Q: The target is zebrafish WD repeat domain-containing protein 83 (wdr83): MAFPQPRPQAPQLPQHLWRTVDCQQGAVRAVRFNADGNYLLTCGSDKSLKLWSVSRGTLLKTYSGHGYEVLDADGSYDNSQLCSCSSDKTVILWDVASGQVTRKLRGHAGKVNCVQFNEEATVMLSGSIDGTVRCWDTRSRRMEPIQILDESQDGISSLKVSEHELLTGSVDGRVRRYDLRMGQLQVDYIGSPITCVCFSRDGQCTLSSSLDSTVRLLDKSTGEMLGEYSGHVNKGYKLDCCLTDKDTHVLSCSEDGHVYYWDLVEGSLTLKLPVGKAVVQSLSFHPTEPRLLTSMEGRVQVWGAEPEDAAENES

The starting binder is a nanobody: QVQLVETGGGLVQPGGSLRLSCTASGFTFSTYWMNWVRQAPGKGLEWLSGISTSGGSTSYADSVKGRFTISRDNAKNTLYLQMNSLQPDDTAVYFCARSEIYGDSHLGYFDYWGQGTQVTVSS

The predicted pose of the binder on its target:
Amino acid sequence: MAFPQPRPQAPQLPQHLWRTVDCQQGAVRAVRFNADGNYLLTCGSDKSLKLWSVSRGTLLKTYSGHGYEVLDADGSYDNSQLCSCSSDKTVILWDVASGQVTRKLRGHAGKVNCVQFNEEATVMLSGSIDGTVRCWDTRSRRMEPIQILDESQDGISSLKVSEHELLTGSVDGRVRRYDLRMGQLQVDYIGSPITCVCFSRDGQCTLSSSLDSTVRLLDKSTGEMLGEYSGHVNKGYKLDCCLTDKDTHVLSCSEDGHVYYWDLVEGSLTLKLPVGKAVVQSLSFHPTEPRLLTSMEGRVQVWGAEPEDAAENES
Amino acid sequence: QVQLVETGGGLVQPGGSLRLSCTASGFTFSTYWMNWVRQAPGKGLEWLSGISTSGGSTSYADSVKGRFTISRDNAKNTLYLQMNSLQPDDTAVYFCARSEIYGDSHLGYFDYWGQGTQVTVSS
């Protein structure tokens, strides 16, 4: 008698509310897991950045220093540093433990929409409505960028870094992928203002969201469109999109108060998660677990694949 | 303080044209999306068009696509709406509105509005 073949299991999707955090930061413009998924960052319209324990739902530290709304943030791989960007046209590098500003970097001519460390946290990359991406050395006392990328014809809305590659999305309707070592640039024309970009977890695909209310999956090497996901509303906000921890589904925020899940391969809508009655502006997917962060107005919610009682017992 | 002032409204016959202007002050105009919104008598607010910071991207509601053209002059801090082929159901108060990063059809996301200019289309 041969052993039965294992049946494919339905992917576990974060659809059960585990926790609600009232951040008291005005509107939360962005929510981000740190690299290990144990902490989360909240970017407030009240000019604050806050760090929270995911498992306990407790505030760990508040970072004050921006002059206007905080629009994005990232944590270094070793949890020692944070970076943030703001409508005040600056990028700030923070020491996590002390809460002190290490560097306040000026040079962008407009709002800074996105910021990320490279994997080694030796560089911060920032993208601005001024149409530039700027690269900043985290270890140097130098206050000037080490590189400026100015190929975009309109504002930069999103960027992501993976190994030696930089992926950017622009209001000019183009997704750009830079090989930072070789100086090469691949351009993919979407045709509508880009709001978010990311790499697939296997690194073979790129995902983009745009103001035509469409999320697109492209083959990284050929630029061929592999999938197109719609039915949500994205017409006026920089909304986040992402892939699940195992690259099984595509997610997008929506202006109708839902997070949409589509099957990556088939493109069919799998789940329309009701978050609330306002714009779901930001989301972040856990690096390794089926766990989702959402922000809507001043509220952040943590979603898991199992009912809440396991999450409450972990505080 | 943020201020938006619309001008250029008036009475026009069906099939006619008007050009609206919105002069901005109190903020860095070139770093914001700008929008046109209207309110017809006895009706709710209707978003019409939006334009990116540089003017490189524009969007339009289906009701005005092909007839209205949004533009901006960042050196003059002025937003424009060219309205062609006007019909009586275009009669409304027209507002310019500032949006956060990517404003368009969700009216609750515009943070500053002008006082509006009346457009009346009748024979």

What is the site like?

A: It is mostly loops, mixing charged target residues such as Lys111 and Asp154 with nonpolar or aromatic ones such as Val171, Pro193 and Tyr237. Numbering is sequential along each chain, without an antibody scheme. All structures and binding effects here are computed, not measured.

Q: What do T53Y in CDR2 and S99D in CDR3 do?

A: The starting nanobody cannot be placed reliably, so its Thr53 and Ser99 have no known partners. Predicted affinity stays equally poor. The placement remains uncertain, and neither mutation is kept.

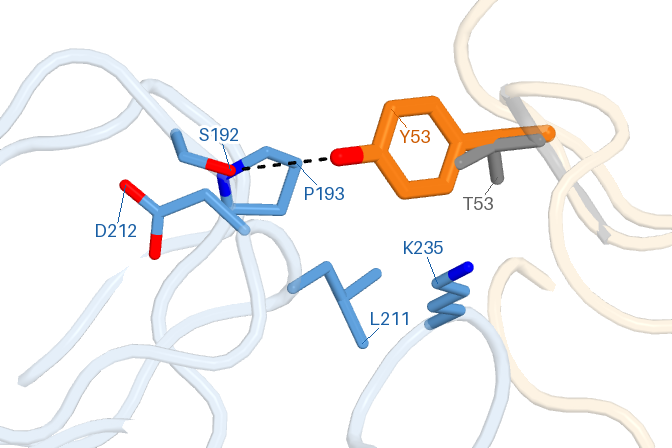
T53Y near target Pro193, Leu211 and Lys235, with the old binder laid onto the new pose, the old side chain gray, the new orange and target residues blue. Each close-up shows one of several predicted models, with close polar atoms joined by dashes; some don't hold up in repeat predictions, and the text doesn't count them.

Q: And T53Y with I101L and H106P in CDR3?

A: Again, the old residues have no assignable contacts. Predicted affinity rises, making this the current lead, though its pose is too doubtful to suggest why.

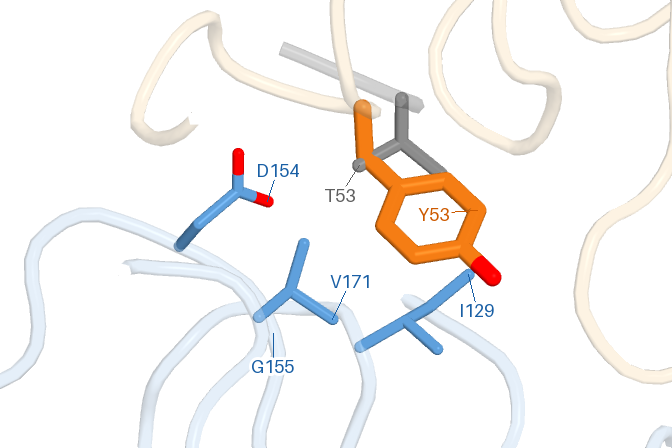
T53Y beside target Ile129, Asp154 and Val171.

Q: What about L101I and P106Y?

A: The partners of the binder's Leu101 and Pro106 are unknown. Predicted affinity hardly moves, and the lead stands. A pose does emerge, with Ile101 against target Tyr237 and Tyr106 making no lasting contact.

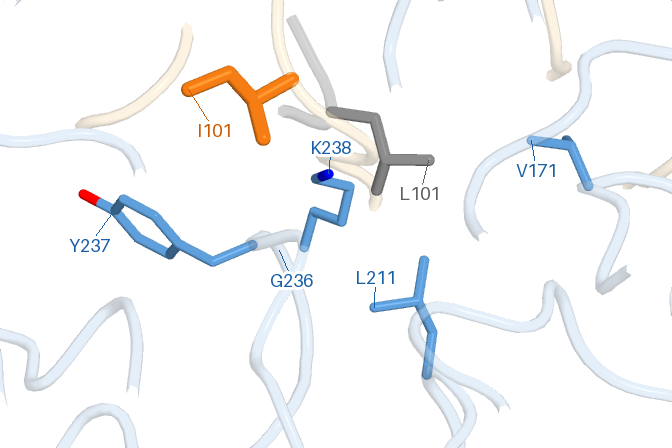
L101I near target Val171, Tyr237 and Lys238.

Q: How does W33V in CDR1 fare with S54E and G56Y in CDR2?

A: The lead's Trp33, Ser54 and Gly56 cannot be located on the target. Predicted affinity falls, so these mutations are dropped. Neither pose is reliable enough to explain the loss.

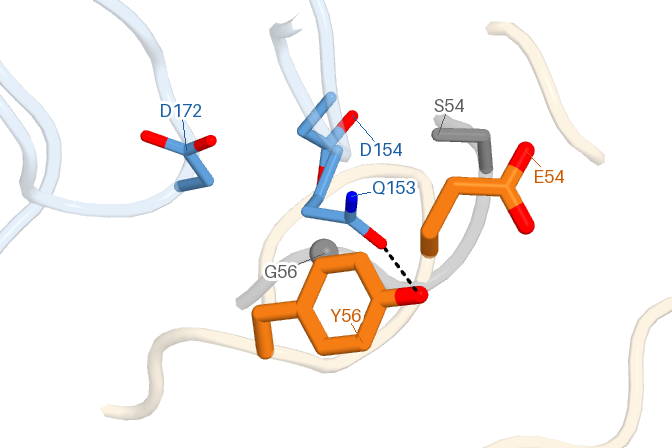
G56Y and S54E near target Gln153, Asp154 and Asp172.

Q: What follows from T31E in CDR1, together with L101F and P106H?

A: The binder's Thr31, Leu101 and Pro106 have no defined partners. Predicted affinity rises sharply, giving a new lead with a clear pose. Glu31 forms a salt bridge with target Lys89 and rests on Ile129, Phe101 meets target Thr195, Tyr237 and Lys238, and His106 has no stable partner. Charge pairing and aromatic packing may both help, but this step cannot separate them.

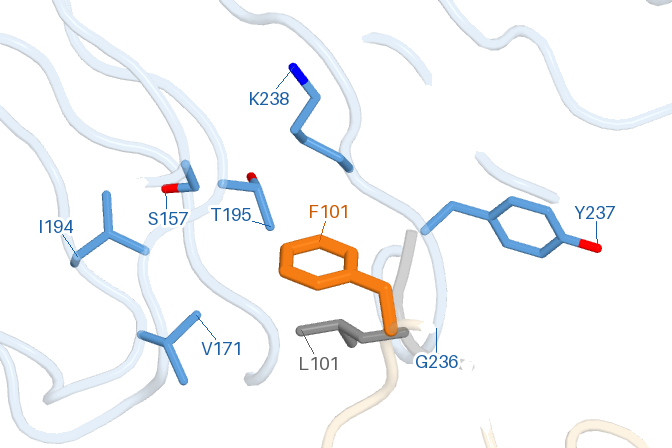
L101F among target Thr195, Tyr237 and Lys238.

Q: What does Y102F do alone?

A: Tyr102 in CDR3 only grazes target Leu211, Lys235 and Gly236. Predicted affinity is about level, so tyrosine stays. Phe102 sits against target Ser157, Val171, Thr195, Leu211, Tyr237 and Lys238, with a backbone hydrogen bond to Gly236. However, the binder's Ser54 loses hydrogen bonds to target Gln153 and Asp154, which may cancel the gain.

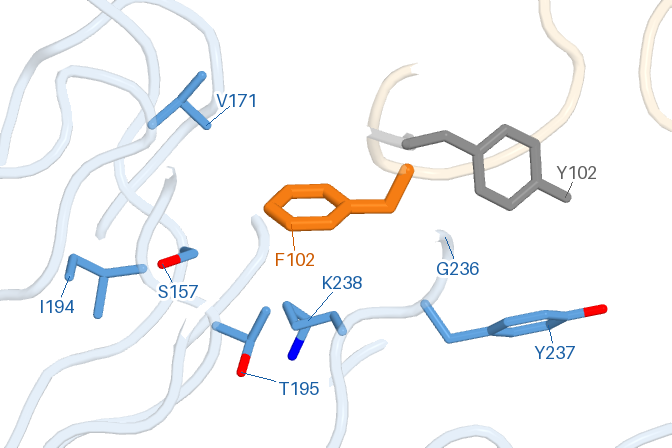
Y102F among target Ser157, Val171 and Tyr237.

Q: And E31T, Y102W and S105Y together?

A: The binder's Glu31 pairs with target Lys89, Tyr102 makes glancing contact, and Ser105 has no regular partner. Predicted affinity falls, and the lead is unchanged. Trp102 lies against target Val171, Leu211 and their neighbours, and Tyr105 reaches target Lys235. That packing may not repay losing the salt bridge, hydrogen bonds from binder Ser54, and binder Trp33's contact with target Pro193.

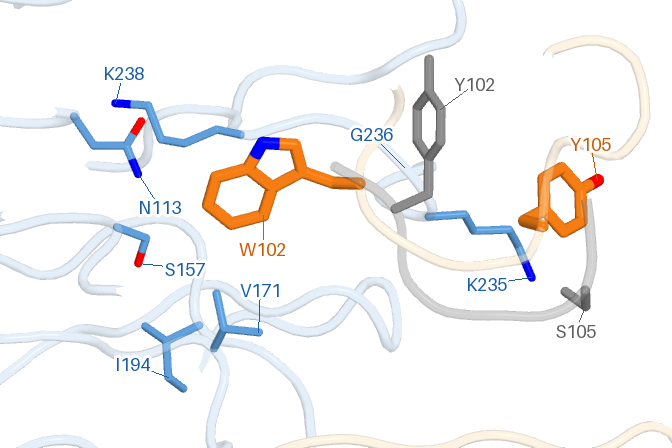
Y102W and S105Y near target Val171, Lys235 and Gly236.

Q: What happens with G56S and S57Y in CDR2?

A: Gly56 hydrogen-bonds through its backbone to target Asp154, and Ser57 touches target Val171. Predicted affinity rises, and both mutations join the lead. Ser56 keeps the backbone bond and adds one from its hydroxyl, while Tyr57 rests on target Pro193. Hydroxyls suit carboxylates and aromatic rings suit proline, so either could outweigh the bond that binder Gly55 loses to Asp154.

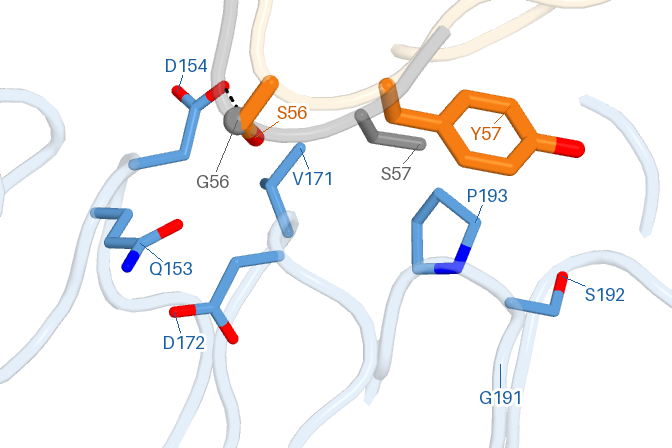
G56S and S57Y beside target Asp154, Val171 and Pro193.

Q: What about Y32R, E100D, G103Y and Y109V?

A: The binder's Tyr32 and Glu100 brush target Lys111, Gly103 skims the target around Gly236, and Tyr109 leans on target Tyr237. There is little change in predicted affinity, and none is kept. The pose shifts: Tyr103 packs against and hydrogen-bonds to target Tyr237, while the other new residues lack stable contacts. This looks like an even trade.

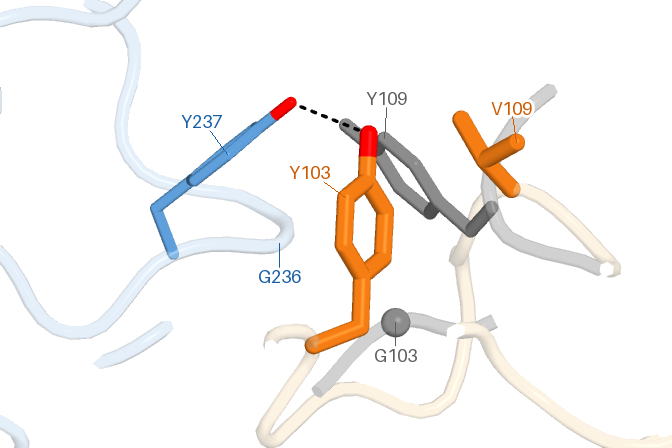
G103Y and Y109V near target Gly236 and Tyr237, with the old binder laid onto the new pose.

Q: How do E31N, G55H and E100W turn out?

A: The binder's Glu31 has its salt bridge to target Lys89, while Gly55 and Glu100 lightly touch target Asp154 and Lys111, respectively. Predicted affinity falls steeply, and the set is discarded. No dependable pose remains. Lost charges or added bulk could be responsible, but there are no contacts to tell.

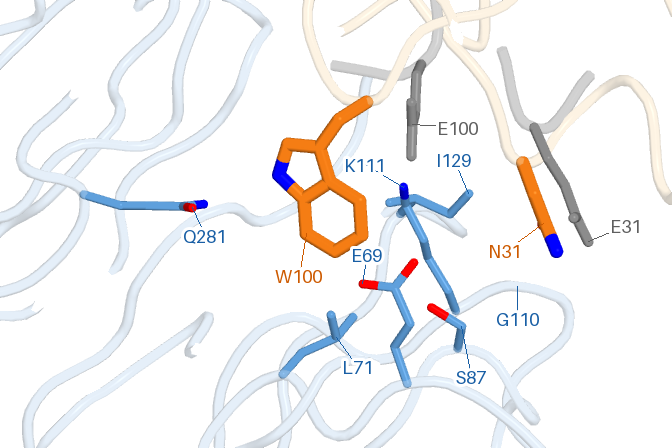
E31N and E100W near target Ser87, Lys111 and Ile129.

Q: What comes of E31T, Y53S, S54G and F101W?

A: Besides Glu31's salt bridge, the lead has Tyr53 against target Ile129, Asp154 and Val171, Ser54 bonded to target Gln153 and Asp154, and Phe101 on target Gly236 and Tyr237. Predicted affinity rises slightly, and this becomes the current lead. Thr31 nestles against target Ala109, Gly110, Ile129 and Asp130, and Trp101 against target Val171 and Lys238. The binder's Ser53 hydroxyl and its Gly54 and Gly55 backbones all bond to target Asp154. Smaller residues may let CDR2 wrap that carboxylate, narrowly outweighing the lost contacts.

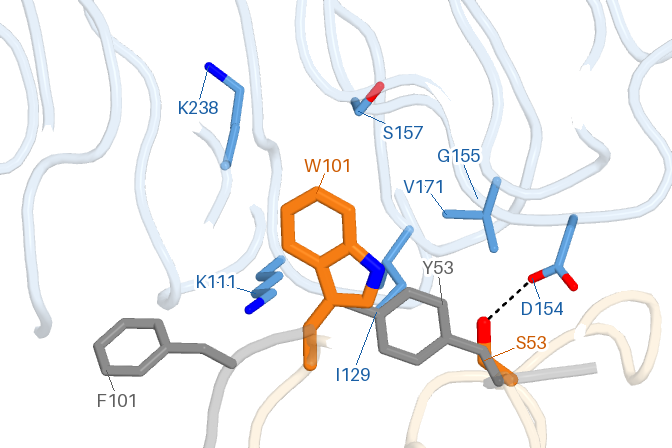
F101W and Y53S near target Asp154, Val171 and Lys238.

Q: And E100P by itself?

A: Glu100 in CDR3 just reaches target Lys111. With proline, predicted affinity falls, so glutamate stays. Pro100 gains a backbone hydrogen bond to that lysine, but its neighbours rearrange: Trp101 leaves target Lys238 and Tyr102 leaves target Gly236, both finding other partners. Proline's rigidity may fit this version of the loop poorly.

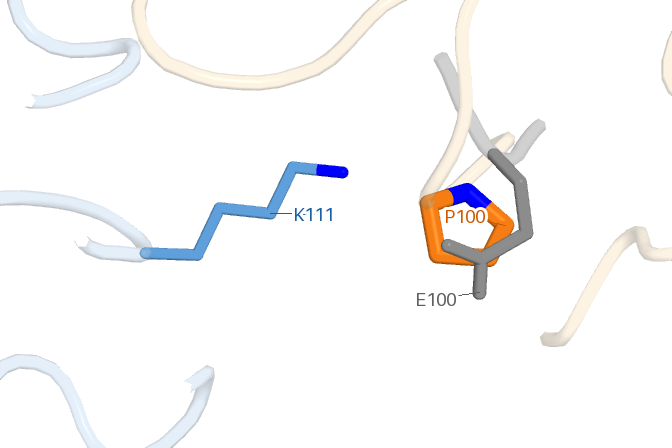
E100P beside target Lys111.

Q: What does W101I do?

A: The binder's Trp101 lies on target Val171 and Lys238. Predicted affinity falls slightly, and the mutation is set aside. Ile101 only grazes target Gly236, so lost packing probably explains the small cost.

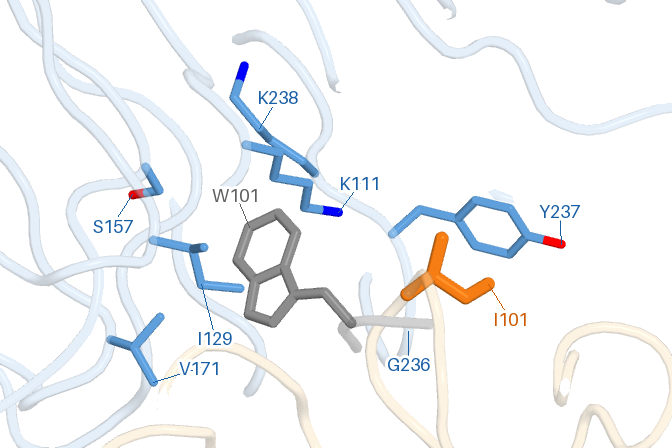
W101I near target Val171, Gly236 and Lys238.

Q: How about T31E with E100G?

A: The binder's Thr31 sits against target Ala109, Gly110, Ile129 and Asp130, and Glu100 brushes target Lys111. There is a large fall in predicted affinity, and the lead stands. Glu31 regains the salt bridge to target Lys89 but otherwise keeps only Gly110, while Gly100 has no lasting contact. Since earlier leads carried Glu31, a glycine that loosens CDR3 is a plausible cause, though it is not isolated.

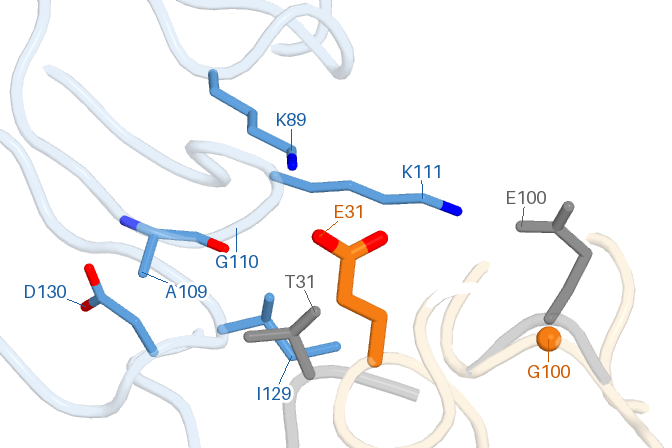
T31E and E100G near target Lys89, Gly110 and Lys111.

Q: What of W101D, D104E and H106F in CDR3?

A: Trp101 rests on target Val171 and Lys238, Asp104 skims target Lys235, and His106 has no consistent partner. Predicted affinity rises, and all three are carried forward. Asp101 forms a salt bridge with target Lys111, Phe106 meets target Gly236, and Glu104 makes no stable contact. The binder's Gly103 also gains a backbone hydrogen bond to Gly236. Charge pairing and a better seated loop may more than replace the tryptophan's packing.

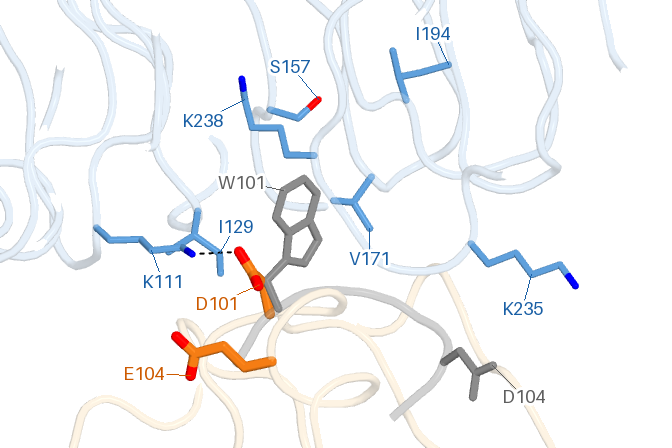
W101D and D104E near target Lys111, Lys235 and Lys238.

Q: And S56Q with L107Y?

A: The binder's Ser56 bonds to target Asp154 and touches Asp172, while Leu107 leans on target Tyr237. Predicted affinity holds about steady, so neither is adopted. Gln56 keeps the backbone bond but lacks serine's side-chain bond, and Tyr107 adds hydrogen bonds to target Gly236 and Glu255. Gains and losses may balance.

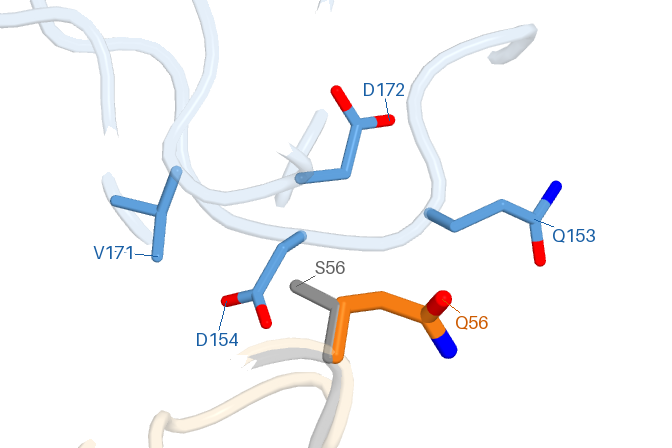
S56Q beside target Gln153, Asp154 and Asp172.

Q: What does S56T change?

A: The binder's Ser56 engages target Asp154 through both backbone and hydroxyl. Predicted affinity is essentially unchanged, and serine remains. Thr56 preserves both kinds of bond, which probably explains why it is tolerated.

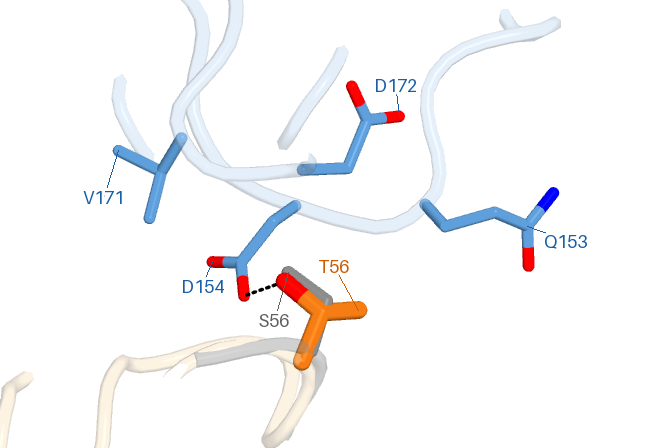
S56T beside target Gln153, Asp154 and Asp172.

Q: How does E100P behave in the current lead?

A: The binder's Glu100 now lightly touches target Ser87, Lys111 and Ile129. Predicted affinity stays about the same, and proline is not kept. Pro100 has no firm contact and the pose shifts: binder Asp101 trades its salt bridge for a backbone bond to target Ser87, and Ser56 gains a bond to target Val171. Such compensation may be why proline costs less here than beside Trp101.

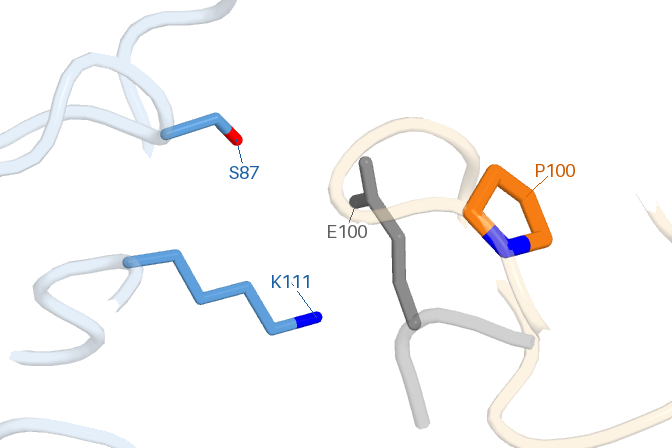
E100P near target Ser87 and Lys111.

Q: Which design is best overall?

A: The lead formed by W101D, D104E and H106F, with a confidently modelled interface and predicted affinity far above the start. It also carries T53S, S54G, G56S and S57Y: QVQLVETGGGLVQPGGSLRLSCTASGFTFSTYWMNWVRQAPGKGLEWLSGISSGGSYTSYADSVKGRFTISRDNAKNTLYLQMNSLQPDDTAVYFCARSEDYGESFLGYFDYWGQGTQVTVSS

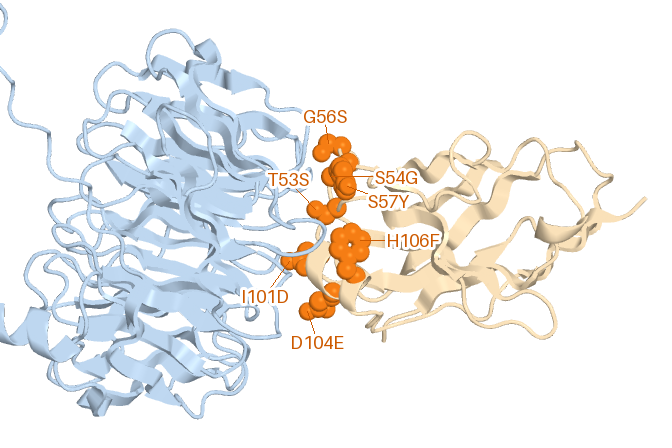
The final complex, with the target pale blue, the binder pale orange and side chains that differ from the start as orange spheres.

Q: What does this target want from a binder?

A: The predictions favor serines and glycines at binder positions 52 to 56, offering hydroxyl and backbone hydrogen bonds to target Asp154, with threonine also tolerated at 56. Around them, the binder's Tyr57 covers target Pro193, Trp33 meets target Val171, and a compact Thr31 fits by target Ala109 and Gly110.

In CDR3, they favor an acidic residue at 101 facing target Lys111, an aromatic at 102 by target Leu211, and Gly103, Phe106 and Leu107 along target Gly236 and Tyr237. The gains come from grouped mutations, so individual credit is uncertain.

They argue against combinations that put bulky rings at binder positions 55 or 56, or glycine or tryptophan at 100, where proline is neutral at best. Enlarging CDR3 side chains simply to add contacts does not reliably raise predicted affinity.